Side-chain requirements of a minibinder against a glycolipid-binding domain-containing protein

The target is a glycolipid-binding domain-containing protein from Pseudonocardiales.

Target sequence: MTTRDAADRTPPDGGVRPPARKPAVITWQGGPPTTLESVRLLVGDTRLRASGRLIAAADPESGREAFSASFEASIDKGEAAGRLLLRTTTAAQERQISLSRTEDGVWLVDHGTESERDEFQGAVTVDVAGAVTFTSLPIRRLGVHRAAGEFEIPVVCVSMPDLAVSLVTQTYRTVEITDRGAVVNVARGDSGTDIAVDPEGIVVDHPGVARRV

Starting minibinder sequence: GSDERVDEIMRKSTRAMTAPNEEVDNAIFALLIFIVANRAQLSEKQIKSLVKLLQTLIQIMEERREQ

Co-folded model of the target and the binder:
Amino acid sequence: MTTRDAADRTPPDGGVRPPARKPAVITWQGGPPTTLESVRLLVGDTRLRASGRLIAAADPESGREAFSASFEASIDKGEAAGRLLLRTTTAAQERQISLSRTEDGVWLVDHGTESERDEFQGAVTVDVAGAVTFTSLPIRRLGVHRAAGEFEIPVVCVSMPDLAVSLVTQTYRTVEITDRGAVVNVARGDSGTDIAVDPEGIVVDHPGVARRV
Amino acid sequence: GSDERVDEIMRKSTRAMTAPNEEVDNAIFALLIFIVANRAQLSEKQIKSLVKLLQTLIQIMEERREQ
């Protein structure tokens, strides 16, 4: 097999880089009780950026209040650093949290009036409960939508609307890969869900949570 | 009726496309709330139309922020 130089050409067997992807706005609907999440994703060569919003109706079963959320996330391709700014608003109050992780593996958790540092047992993955944008990010990072794999990793979880931070262990396992995307099982302990994603690893259907509109 | 409320939010949201980002952001929020609050009364066609408009507003605002 002959290797060609990586050049500005488009031969069928050459080292042609794919063109930069156009930003996408993706929307998911969940519930009942209804949720609606929209995110703009900008996937660059060196960084992924997400800017999103979520509205959730009150959930009488859990006692969760109705809330709105906005989030900004930036993740370097090298995974040496990442940032999340998340704001929620209920009838009673507004909350915000900033999470950032440096190359040293230390997270800065900042609630605006107080901050703390934590290594979270080496976790590099953030999940925001109820926002399937953040389900998509670890699937993309682990590549389980492109090649069969199974990974058990620590995950920094942020609740909404309260913005409480916890550490959990989640397992990501490839169930199926097709030309239309993949199915990935995401589990905590014995409780898991098969999540459908597109070829880019972005959620199409997270049963019990949300489905792409 | 309820169709008039959908028509009104669509008109307001469309006018926001040429407004400053603060007004675009307000329109995005209003659309999200409207859809969530009225989900049971909205047809699938109406949801798709409202979501398409929502996505357009988000794209406009974020492209401006990136310049």

All structures, and all verdicts on whether a mutation strengthens binding, weakens it or leaves it alone, are computed rather than measured.

1. L32V+R39E is predicted to bind far more weakly than the starting design, which remains the running best. Both positions lie in binder helix 2, where L32 rests against target L36, R53 and I55, while R39 hydrogen-bonds to target Q29 and lies against Q29 and T34. The mutant cannot be placed reliably on the target. Either the shorter hydrophobic side chain or the reversed charge could be responsible.

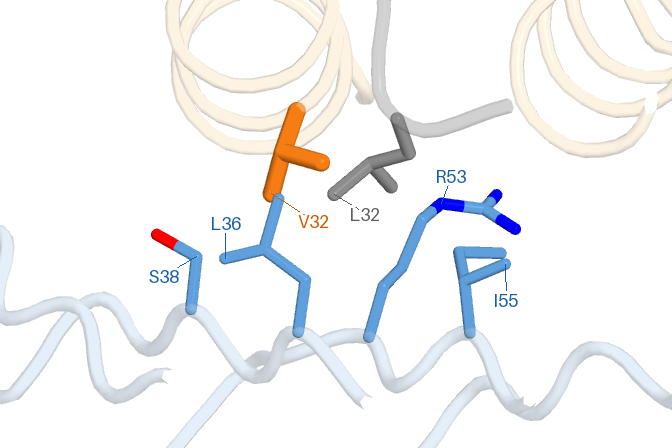
L32V beside target L36, S38, R53 and I55, with the old side chain in gray, the new one in orange and target residues in blue. Dashes in these pictures mark polar contacts in a single prediction; the description keeps to bonds found in a majority of the models.

2. R39V alone also gives far weaker predicted binding, again without a dependable bound structure. Valine can neither donate the side-chain hydrogen bond to target Q29 nor match the reach of arginine along Q29 and T34, which suggests that these contacts help to anchor helix 2.

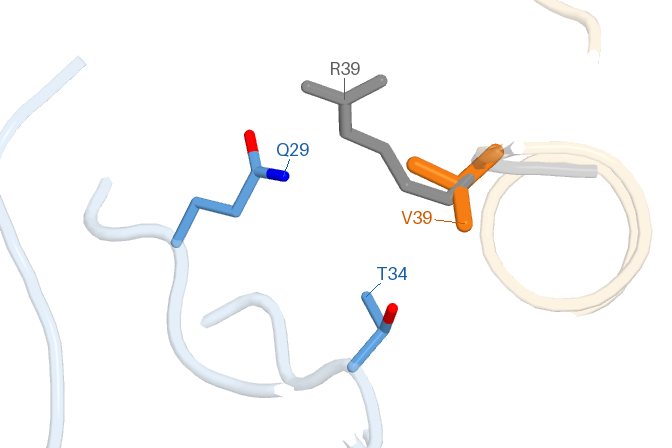
R39V with target Q29 and T34.

3. L54M, in binder helix 3, is predicted to bind far more weakly than the running best. The leucine only grazes target L36 and S38, and the methionine is similarly peripheral to T27 and S38. Such faint contacts do not explain the loss, although leucine may help to hold the binder's own helices in place.

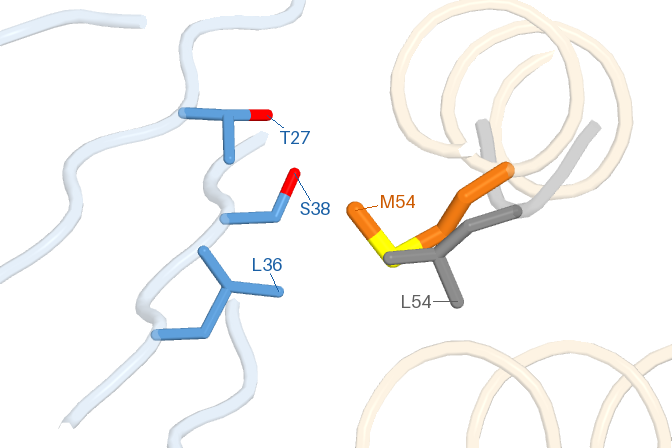
L54M near target T27, L36 and S38.

4. With L32A+V36E, predicted binding is again far weaker. Binder L32 and V36 together cover a largely nonpolar patch formed by target T34, L36, R53, I55 and A57, and no trustworthy complex emerges for the mutant. Alanine probably leaves a gap, while glutamate would bring a charge onto a surface ill suited to it, but the two effects cannot be separated.

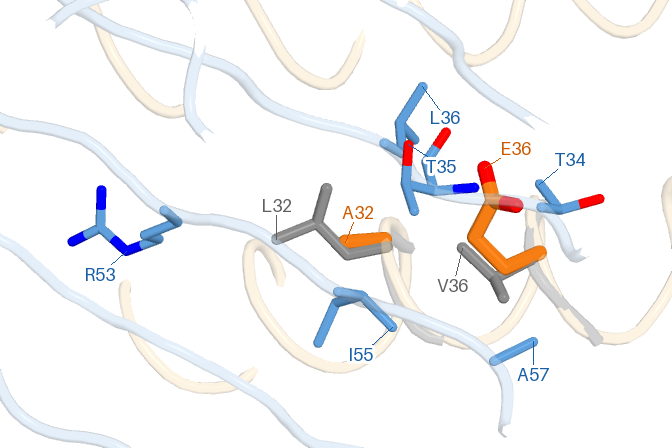
L32A+V36E overlaid on the earlier design's pose, with target T34, L36, R53, I55 and A57.

5. I47F is predicted to bind far more tightly and is carried forward as the running best. Isoleucine at this helix 3 position scarcely reaches target V213, whereas phenylalanine sits against Q29, L36 and V213. The larger ring appears to fill unused space, joining the surface covered by helix 2 to that covered by helix 3.

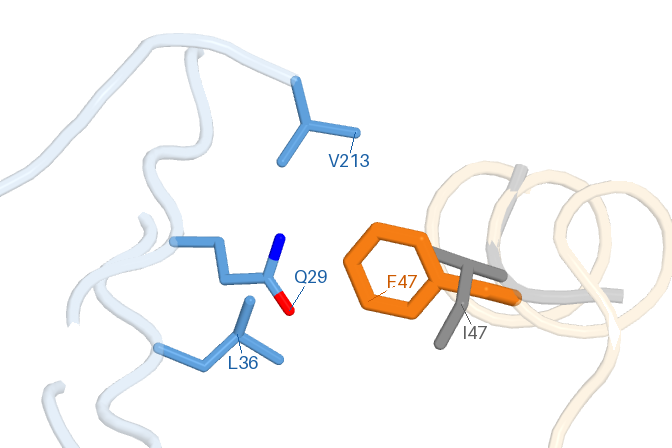
I47F among target Q29, L36 and V213.

6. Adding E62Q in helix 3 gives a mutant predicted to bind more weakly, so it is not retained. Binder E62 lies against target R40 and hydrogen-bonds to S51, although it is also near the negative E72. Glutamine removes that like-charge pairing but keeps only the R40 contact. The hydrogen bond, perhaps with attraction to R40, seems to outweigh the repulsion.

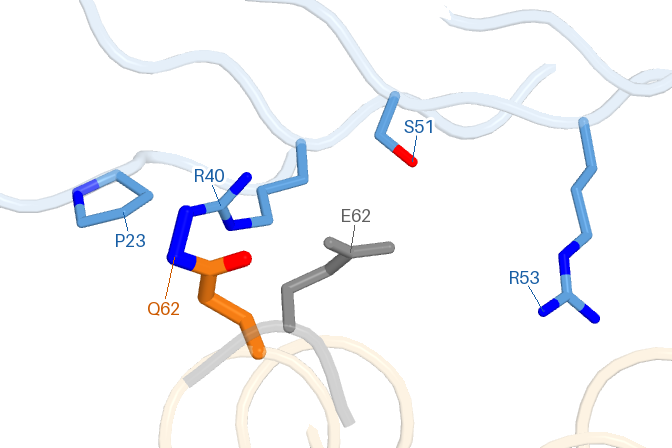
E62Q with target P23, R40, S51 and R53.

7. M61L+E66H leaves predicted binding about the same, and the running best stands. In helix 3, either residue at position 61 merely brushes target R53. Histidine gives up the salt bridge from binder E66 to target R40, and the bridge from binder R65 to target E72 also disappears. These ion pairs near the binder's end may contribute little, as is common for charges exposed to water.

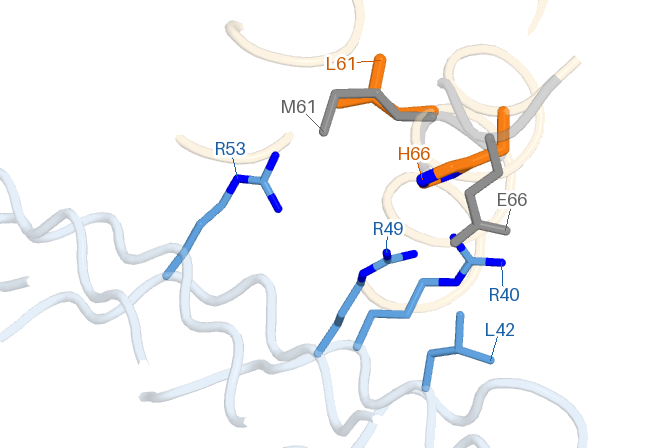
M61L+E66H near target R40, L42, R49 and R53.

8. The helix 3 mutant V51M+L54N is predicted to bind far more weakly. Binder position 51 keeps its contact with target T27 but trades V213 for L36, and N54 only skims target S38. Elsewhere, binder V36 and Q59 gain contacts with target L36 and V25, respectively, but hydrogen bonds are lost from binder Q55 to the target V25 backbone and from binder E62 to target S51. Helix 3 may therefore sit differently. Mutant 3 makes the loss of L54 a plausible cause, without excluding V51M.

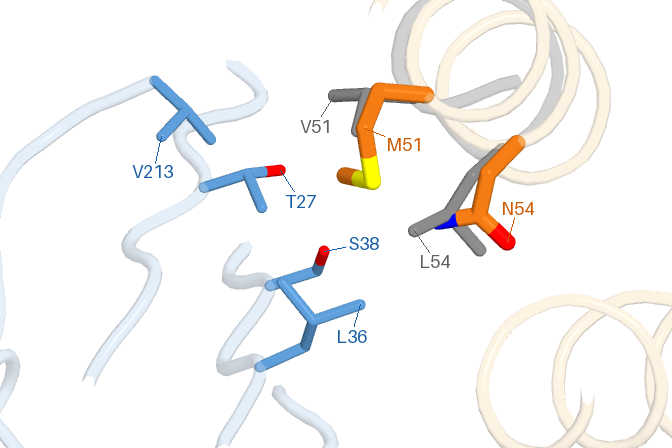
V51M+L54N with target T27, L36, S38 and V213.

9. I58E+M61Y is predicted to bind about as tightly as the running best and is not adopted. In helix 3, E58 keeps the isoleucine's contact with target V25 and adds a hydrogen bond to S38 and a salt bridge with R53. Binder Y61, like the methionine, hardly meets target R53. The cost of stripping water from the glutamate may cancel the value of its new interactions.

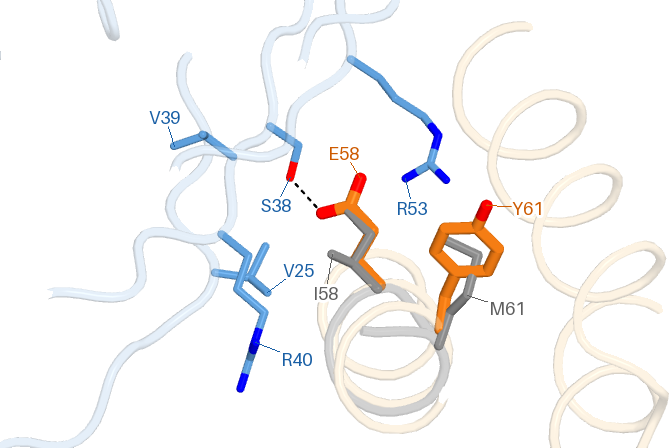
I58E+M61Y beside target V25, S38, R40 and R53.

10. S2I makes no appreciable difference to predicted binding, so the running best still carries only I47F. Neither serine nor isoleucine at this helix 1 position makes lasting contact with the target, which is consistent with the neutral result.

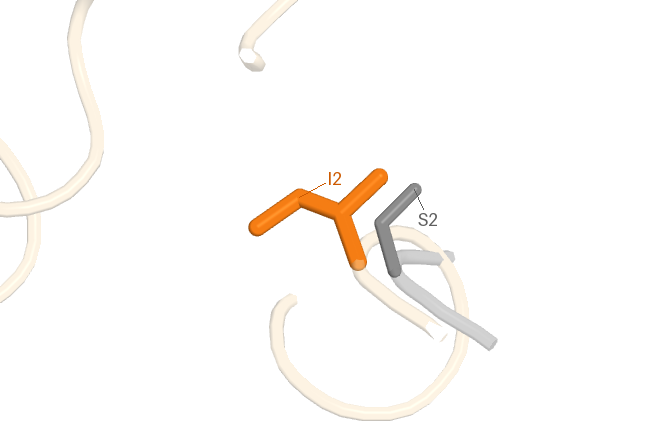
S2I, with no target residue near enough to be drawn.

11. D25P+E62R is predicted to bind far more weakly. In the running best, D25 of helix 2 forms a salt bridge with target R53, and binder E62 meets target R40 and S51. The mutant's placement is too uncertain for contacts to be assigned. Proline removes the charge and may distort the helix, while arginine could be repelled by target R40, and either might account for the loss.

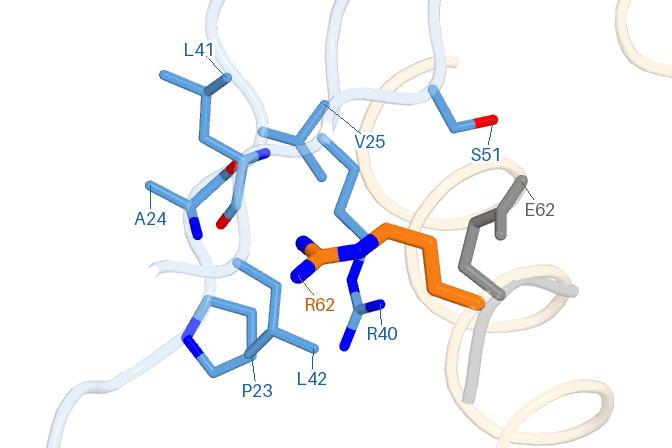
E62R, with the mutant overlaid on the earlier design's pose, near target V25, R40, L42 and S51.

12. For R39L, predicted binding is far weaker than for the running best. The arginine's contacts with target Q29 and T34 give way to leucine contacts with S38 and R53, implying that the binder has shifted. Binder L32 also loses target R53, and binder F47 loses target Q29 and L36. Together with mutant 2, this suggests that an aliphatic side chain cannot replace the length and hydrogen bonding of R39.

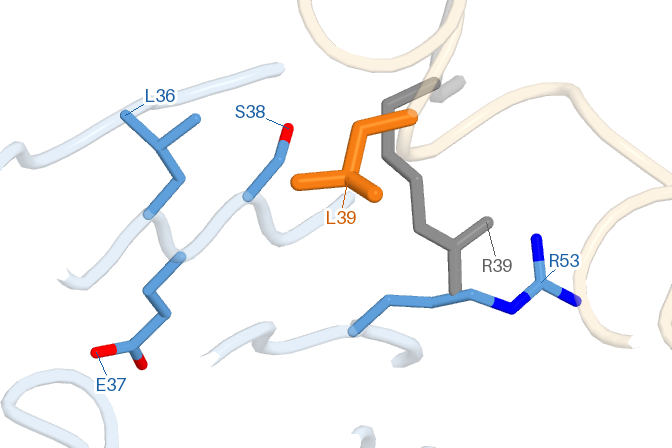
R39L, with the old binder overlaid on the new pose, beside target L36, E37, S38 and R53.

13. L32M+M61Y is predicted to bind more tightly, and both mutations join I47F in the running best. Binder M32 covers target L36, R53 and I55 just as leucine does, and binder Y61 remains at the fringe of R53. Meanwhile, binder Q59 gains close contact with target V25 and R40. Flexible methionine may fit the patch more closely, but neither mutation is tested alone, so the gain belongs to the pair.

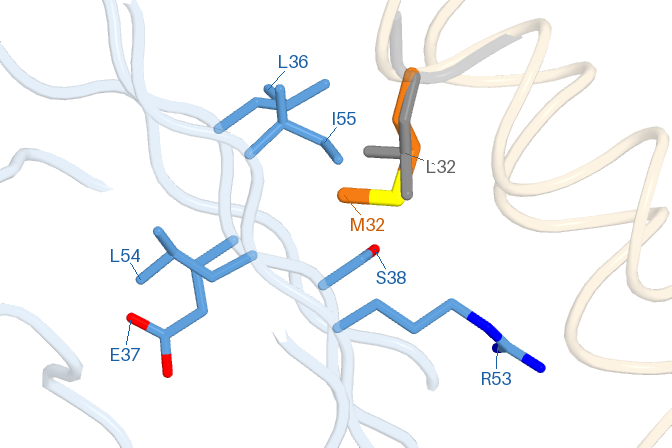
L32M with target L36, S38, R53 and I55.

14. Q55V, in helix 3, is predicted to bind about equally well and is not carried forward. Valine stays against target V25 but cannot make the glutamine's hydrogen bonds to the V25 backbone and T27, and binder Q59 also parts from target R40. Nonpolar contact with V25 may suffice here, with the hydrogen bonds offering little advantage over those to water.

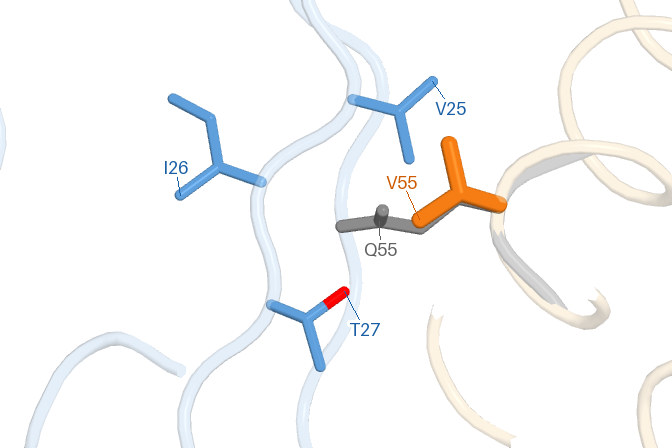
Q55V beside target V25, I26 and T27.

15. Predicted binding is likewise essentially unchanged by Q59D, leaving the running best in place. The helix 3 glutamine touches target V25 and R40 and hydrogen-bonds to R40. Aspartate replaces these contacts with a salt bridge to R40, against which binder I58 now also settles. The two arrangements appear to be of similar value.

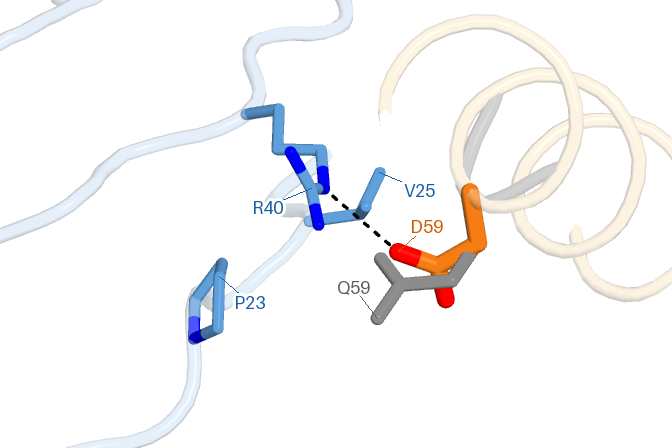
Q59D with target P23, V25 and R40.

16. I28Q+R65Y is predicted to bind more weakly than the running best. In helix 2, the nonpolar contact of I28 with target R53 becomes a hydrogen bond. In helix 3, Y65 loses the salt bridge with target E72 and finds no stable partner. Binder M32 gains target E37, but binder Q59 loses its hold on target R40, and binder E62 its hydrogen bond to target S51. Mutant 7 tolerates losing the E72 bridge, which points tentatively to I28Q, although neither mutation is isolated.

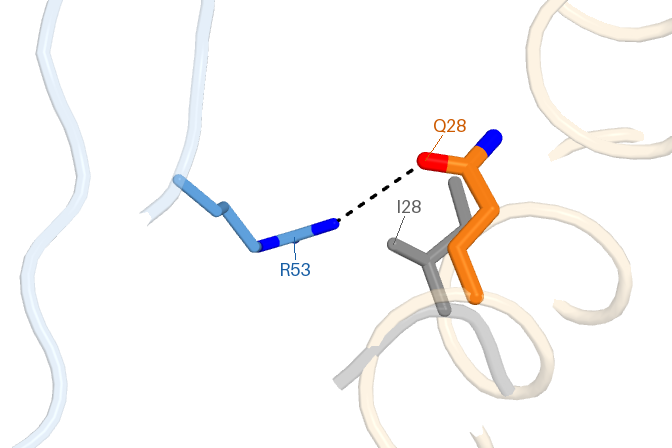
I28Q beside target R53.

The best design overall is mutant 13, which carries L32M+I47F+M61Y and is predicted to bind far more tightly than the starting design, with a confidently modelled interface.

Final sequence: GSDERVDEIMRKSTRAMTAPNEEVDNAIFALMIFIVANRAQLSEKQFKSLVKLLQTLIQIYEERREQ

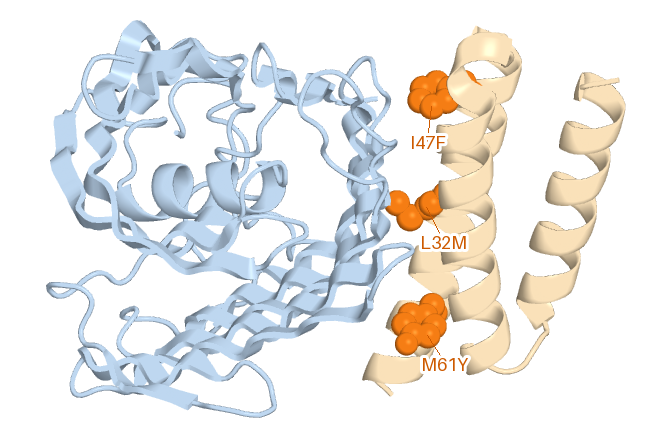
The whole final complex, with the target in pale blue, the binder in pale orange and side chains that differ from the start as orange spheres.

The predictions favor a binder that lays helices 2 and 3 across the target's strands, with a hydrophobic centre and a few polar anchors. In the final model, binder F29, M32, I33, I35 and V36 cover the patch around target L36 and I55. An aromatic ring at binder position 47, reaching target Q29, L36 and V213, gives the clearest single gain, and M32 with Y61 adds to it.

Among the binder's polar residues, the best-supported choices are arginine at 39, facing target Q29, and glutamate at 62, facing target R40 and S51. Binder L54 is also favored despite its minimal contact. Evidence for keeping binder D25 and I28 against target R53, and binder V51 against target T27 and V213, comes only from double mutants. Binder positions 2, 55 and 59 accept the substitutions tried, as do 58, 61 and 66 within pairs, so an extra hydrogen bond or salt bridge need not tighten predicted binding. The predictions disfavor aliphatic residues at binder position 39, removing the negative charge at 62, replacing L54, and combinations that shrink residue 32 while placing an acid at 36 or 39.